Side-chain swaps in an antibody Fv against a bacterial mechanosensitive ion channel

Target sequence: MSHRRLKETIGVRYNDFGVVEPIVADIRAMLATHDGIDTTQTLIVNFNAFVPSSLDIMVYTFTKTTVWVTFHEIKQDVLLRIGRIVESHGAEIAFPTQTVYLAQPEEPPEAMRPAAAPPAAR

Starting Fv: VH: EVQLVESGGGLVQPGGSLRLSCAASEFNLSKYAMSWVRQAPGKGLEWVSVIYINGKTKYADSVKGRFTISRDNSKNTLYLQMNSLRAEDTGVYYCARLKNHSFEYWGQGTLVTVSS VL: DIQMTQSPSSLSASVGDRVTITCQASQDIYFFLNWYQQKPGKAPKLLIFDANKLYTGVPSRFSASGSGTDFTFTISSLQPEDIATYYCHQEFEKPYTFGQGTRLEIK

Co-folded model of the target and the binder:
Amino acid sequence: MSHRRLKETIGVRYNDFGVVEPIVADIRAMLATHDGIDTTQTLIVNFNAFVPSSLDIMVYTFTKTTVWVTFHEIKQDVLLRIGRIVESHGAEIAFPTQTVYLAQPEEPPEAMRPAAAPPAAR
Amino acid sequence: EVQLVESGGGLVQPGGSLRLSCAASEFNLSKYAMSWVRQAPGKGLEWVSVIYINGKTKYADSVKGRFTISRDNSKNTLYLQMNSLRAEDTGVYYCARLKNHSFEYWGQGTLVTVSS
Amino acid sequence: DIQMTQSPSSLSASVGDRVTITCQASQDIYFFLNWYQQKPGKAPKLLIFDANKLYTGVPSRFSASGSGTDFTFTISSLQPEDIATYYCHQEFEKPYTFGQGTRLEIK
């Protein structure tokens, strides 16, 4: 192979559905001008799945380098830029969540039960 | 061409309030993150607040709890409500449109003077 | 908070000179640095984003380099209209802080 494949899945919160499309567009634009990315090869950035705790964006592209160490430096740079793009829309990377329905007895609440996971501030 | 026009600045006593406006033209304000940045007389730039496309807001610690950024998409206008004003809040207030955290377009600024 | 320190605080140079301004971050900010120009009495303008990328319409005599903690902004051949204060700005971690500014004057 004359190129190395960068394939990542970026999960954002369901609460961030309204900004998924502009996030995808900005990631695509970033990769199209990234010095380490070979834009003559396949470049795919799309919202691609509703999964249990996230809205998944597929990122599929190739680096110009074939050197493993350099590839990982480019991968880190791309991931950092994706994280900033997500934040620039007010969104957050998704984390596992669950909905908990509490049935409280009529006694005072001092249960040691875990609360529903709140959204994390980043 | 993109334009941002701030208004609502003026002289106010410490403890007072002002509401700044930023009218946007040639783009839909709801499609961009927007910020307020201020500059004390003869001093450098200081970020104040941001409102993101999804409506989430963030503030500099120096103004948190006193200032509120908001927008009215039907009027294409950004606001900064400033309460409990202090002398150190004096300066020129700019609104800016963000492109991925960079302040791409700036208004002309409006002067806020907090003085007895 | 990430402190951004610019050097020098002011400088004078002649038309045609090469001018260099540096900006140092108190921690690693990778490539998340912008450069702004503010002419007297005017709003700032974006010149450089992502440490080294020239914003649309900015003359090619402006350039920048660096990553991590050390960044450099260069005007290759100073022009009279380049009289301004120049600011670096980190966009890595809130609050997004500016350098104190570098005032550039023509001799």

The site is mainly a helical stretch of the target from Gln76 to His89, with the loop Gly90 to Glu92 and nearby Arg13, Asp16, Val19 and Asp35. Antibody residues always carry HC (heavy chain) or LC (light chain), and unmarked residues are the target's. Numbering is sequential along each chain. All structures and binding effects here are computed, not measured.

In the starting design, which is the first lead, LC Tyr30, Phe31 and Phe32 cover the helix around Leu80 and Arg81. LC Asp50 pairs with Arg81 and LC Lys94 with Glu87, while HC His101 and LC Tyr96 both reach Arg84 and Glu87. CDR-H2 sits over the end of the helix.

The first mutant, HC Y52F with HC N100G, leaves predicted binding about level. HC Phe52 lies against Ser88, His89 and Gly90 as the tyrosine does, suggesting that the hydroxyl is dispensable. HC Asn100 only grazes the helix, so glycine has little to give up. HC Ile53 loses touch with His89, and neither swap is kept.

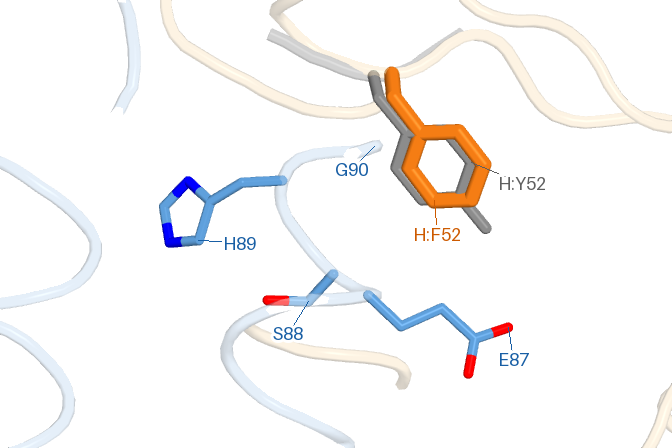
HC Y52F beside Glu87, Ser88, His89 and Gly90, with the old side chain gray, the new one orange and target residues blue. Here and below, any dashes link polar atoms that lie close in one sampled model; some don't hold up in repeat predictions, and the text doesn't count them.

HC K56I gives a predicted loss. HC Lys56 rests on Gly90 and forms a salt bridge with Glu92, whereas isoleucine is uncharged and only brushes Gly90. The missing charge pair is the likely cost, and the lysine stays.

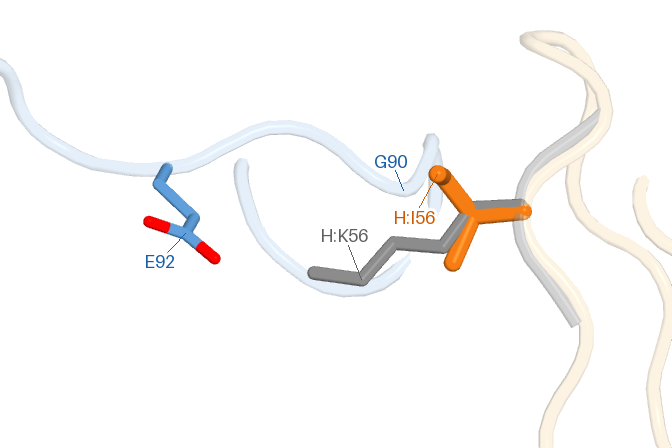
HC K56I with Gly90 and Glu92.

With HC N54Y and LC Y96R, the Fv is far less likely to bind, by the model. In the current lead, HC Asn54 hydrogen bonds to the Gly90 backbone, and LC Tyr96 to Arg84 and Glu87. The mutant cannot be placed reliably, so its contacts are unknown. A bulky ring might crowd the loop, or the new arginine might repel Arg84. Both swaps are dropped.

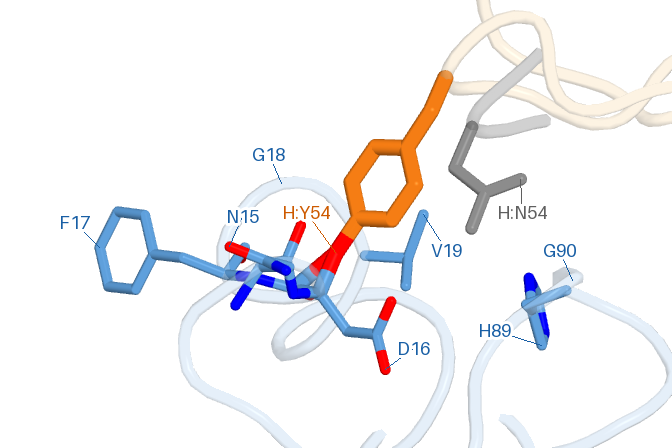
HC N54Y near Asp16, Val19, His89 and Gly90.

Pairing HC K56F with LC Y96H brings a predicted loss. Phenylalanine gives up the Glu92 salt bridge and hardly reaches Gly90. The histidine, shorter than tyrosine, keeps no stable contact with the target. Either could be responsible, and the current lead stands.

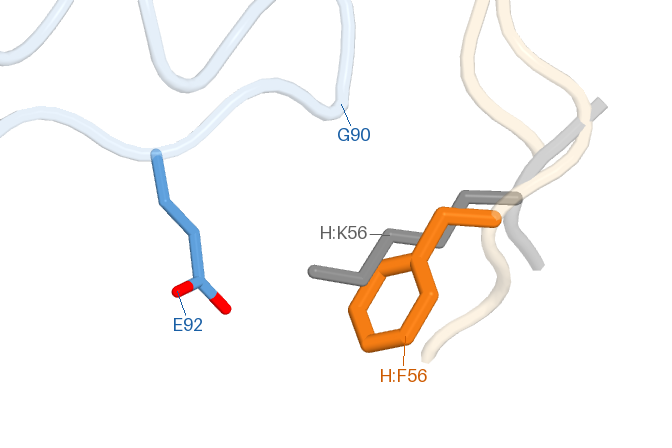
HC K56F with Gly90 and Glu92.

HC I53P produces a predicted gain. Isoleucine touches Val19 and His89, and proline keeps only His89. Next door, however, HC Asn54 adds a hydrogen bond to Asp16 and a backbone-to-backbone bond with His89. Proline restricts the backbone, so it may hold CDR-H2 in a shape that presents the asparagine better. This mutant becomes the current lead.

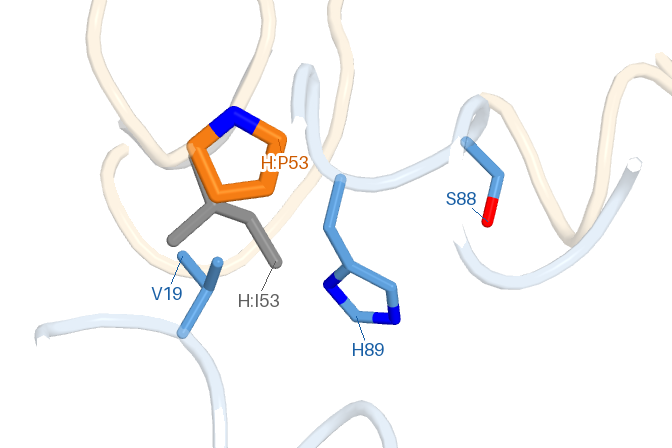
HC I53P with Val19, Ser88 and His89.

A large predicted loss follows HC Y52L with LC F31L. HC Leu52 retains Gly90 but loses Ser88 and His89, and LC Leu31 only skims Asp77 and Arg81, where the phenylalanine packs. HC Asn54 also loses Asp16, and HC Lys56 leaves Gly90 and nears the like-charged Arg13. Flat rings probably cover these surfaces better than leucine, though the two effects cannot be separated. The pair is discarded.

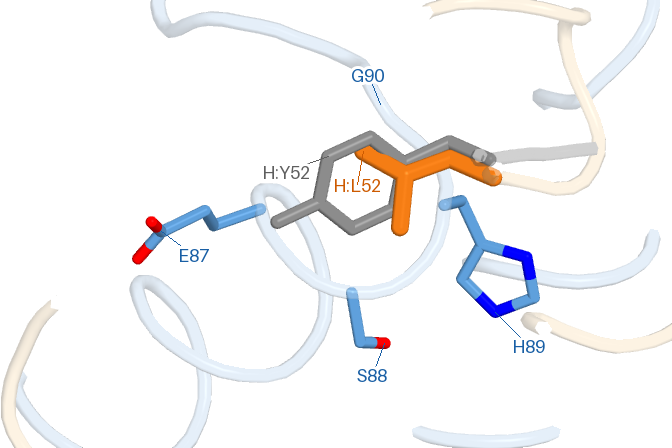
HC Y52L with Glu87, Ser88, His89 and Gly90.

HC A33G makes no clear difference to predicted binding. The alanine is at the margin of Ser88, and glycine has no lasting contact. New contacts appear elsewhere, including a hydrogen bond from HC Asn100 to Ser88, without a net benefit. Alanine remains.

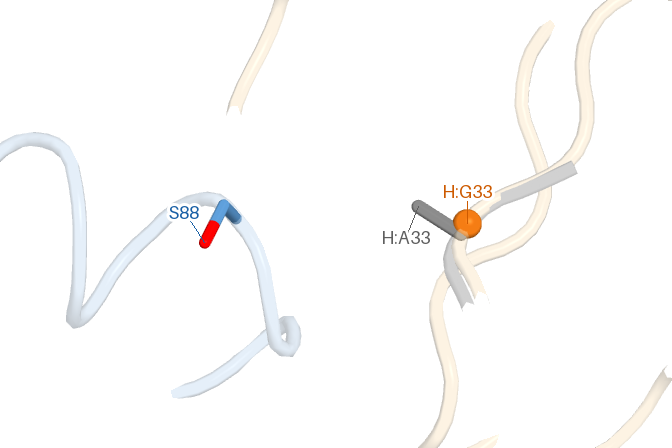
HC A33G near Ser88.

The mutant carrying HC K56L and HC N100R is much less likely to bind, by the model. Leucine packs against Gly90 but cannot pair with Glu92. The long arginine reaches the Asp26 backbone, Met30 and Ile85, while HC His101 loses a hydrogen bond to Arg84. The lost salt bridge probably contributes again, and the arginine may disturb CDR-H3. Neither is carried forward.

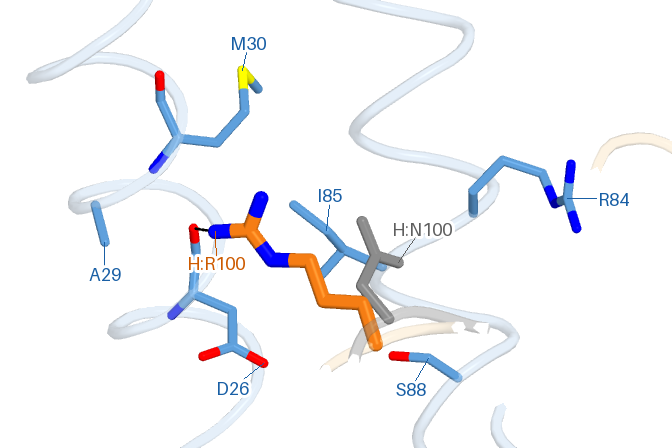
HC N100R with Asp26, Met30, Arg84, Ile85 and Ser88.

For HC H101W, the result is a predicted loss. Histidine hydrogen bonds to Arg84 and nestles against Arg84, Glu87 and Ser88, whereas tryptophan makes only a hydrogen bond to Glu87. HC Tyr52 and HC Asn100 gain contacts, but the backbone bonds from HC Asn54 to His89 and LC Phe92 to Arg84 disappear. The larger ring may shift how the Fv sits on the helix. The current lead is unchanged.

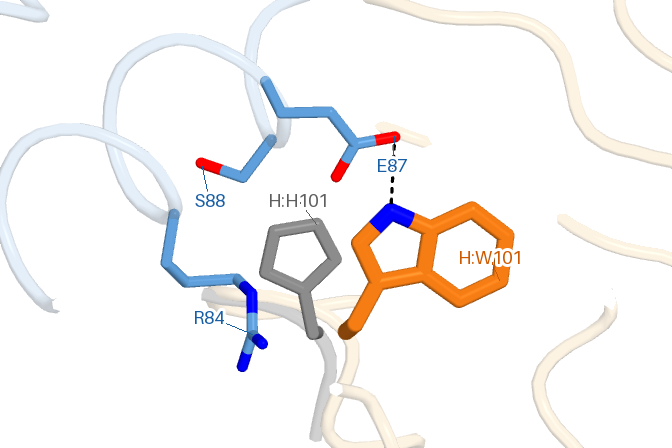
HC H101W with Arg84, Glu87 and Ser88.

HC Y52D plus LC F31Y shows a large predicted loss. No trustworthy binding pose emerges to explain it. Aspartate removes the ring over Ser88 to Gly90 and puts negative charge near Glu87, which is plausibly unfavorable, but the hydroxyl added at LC 31 may matter too. Both are set aside.

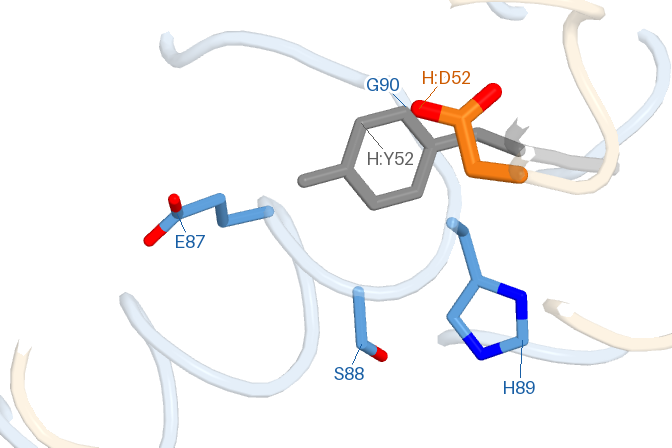
HC Y52D with Glu87, Ser88, His89 and Gly90.

LC Y30L with LC D50S leaves the Fv less likely to bind, by the model. Leucine still meets Leu80, while serine reduces the Arg81 salt bridge to a hydrogen bond. LC Lys53 finds a salt bridge with Asp35, evidently without making up the difference. Losing the acid beside Arg81 is a reasonable suspect, though it is not tested alone. The swaps are not kept.

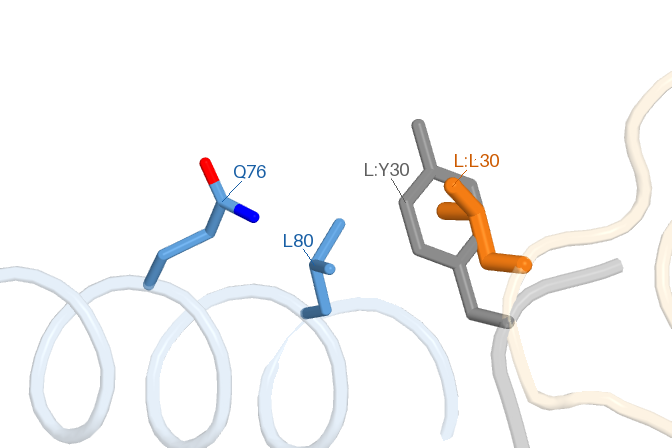
LC Y30L with Gln76 and Leu80.

Combining HC Y52F with HC H101N yields a predicted gain. Phenylalanine preserves the packing on Ser88, His89 and Gly90, and asparagine trades the histidine's contacts for a hydrogen bond to Glu87. Arg84 loses its bonds to the LC Glu91 and LC Phe92 backbones, but gains a salt bridge with LC Asp50 and packing from HC Asn100. Tryptophan at HC 101 also reaches Glu87, so that bond alone is an unlikely explanation; a smaller side chain may let Arg84 settle differently. Neither swap is isolated, and both enter the current lead.

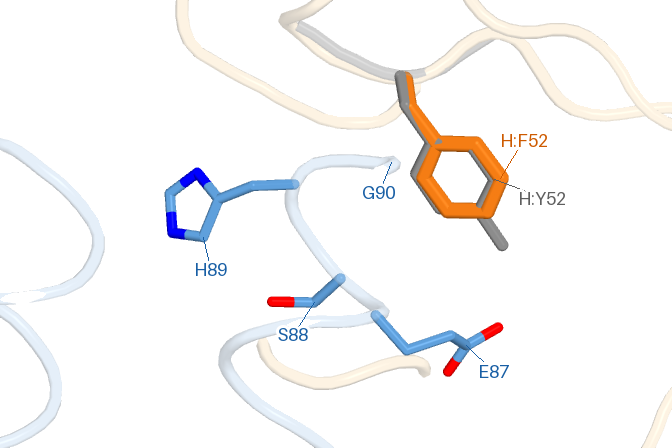
HC Y52F with Glu87, Ser88, His89 and Gly90.

Predicted binding is essentially unmoved by HC K99H. Neither side chain holds a contact with the target, which fits the flat result. The lysine is retained.

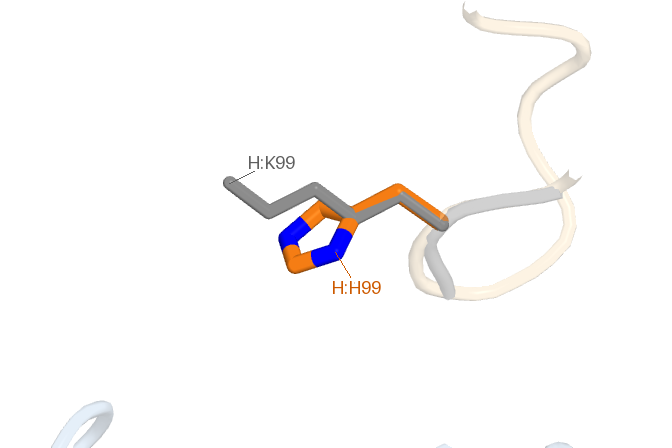
HC K99H, with no target residue close enough to draw.

LC F32M together with LC K94R registers a predicted loss. Methionine still lies on Leu80 and Arg84, and arginine still pairs with Glu87, so the direct contacts do not explain it. Farther away, HC Asn101 gains Ser88, but HC Asn54 loses its backbone bond with His89 and HC Asn100 comes off Arg84. The current lead holds.

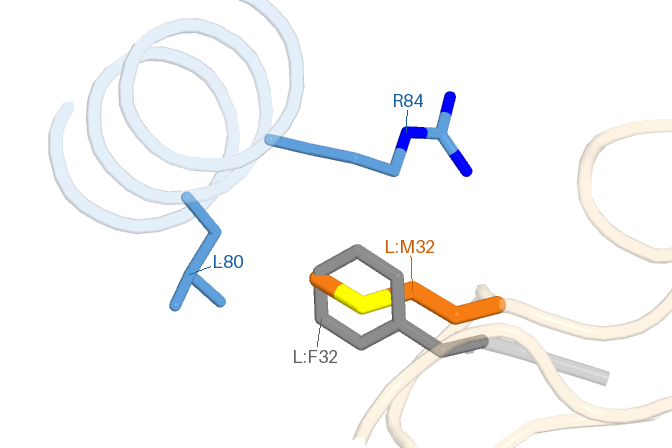
LC F32M with Leu80 and Arg84.

The best design carries HC Y52F, HC I53P and HC H101N. It shows a large predicted gain over the start, with a confidently modelled interface.

Final Fv: VH: EVQLVESGGGLVQPGGSLRLSCAASEFNLSKYAMSWVRQAPGKGLEWVSVIFPNGKTKYADSVKGRFTISRDNSKNTLYLQMNSLRAEDTGVYYCARLKNNSFEYWGQGTLVTVSS VL: DIQMTQSPSSLSASVGDRVTITCQASQDIYFFLNWYQQKPGKAPKLLIFDANKLYTGVPSRFSASGSGTDFTFTISSLQPEDIATYYCHQEFEKPYTFGQGTRLEIK

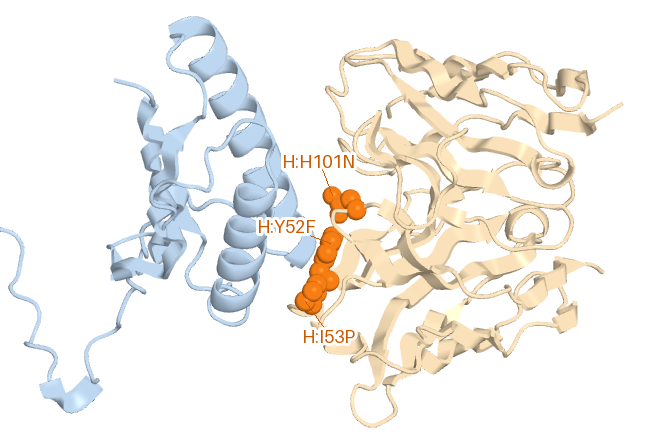
The final complex, with the target pale blue, the Fv pale orange and the side chains that differ from the start as orange spheres.

The predictions favor a binder that matches the charges along this site: acids at LC 50 and LC 91 for Arg81 and Arg84, and lysines at LC 94 for Glu87 and HC 56 for Glu92. They favor aromatic rings at LC 30 to 32 around Leu80 and at HC 52 over Ser88 to Gly90, along with tyrosine at LC 96 for Glu87, although this evidence comes from paired swaps. At the end of the helix, the preferred arrangement is proline at HC 53 followed by an asparagine that bonds to Asp16, His89 and Gly90. HC 101 appears to suit a small polar side chain facing Glu87, while HC 33 and HC 99 matter little in the swaps tried. The model argues against hydrophobic replacements for HC Lys56 and tryptophan at HC 101 and, less certainly, against losing the HC 52 ring or the LC 50 acid, or adding bulk at HC 54 or HC 100.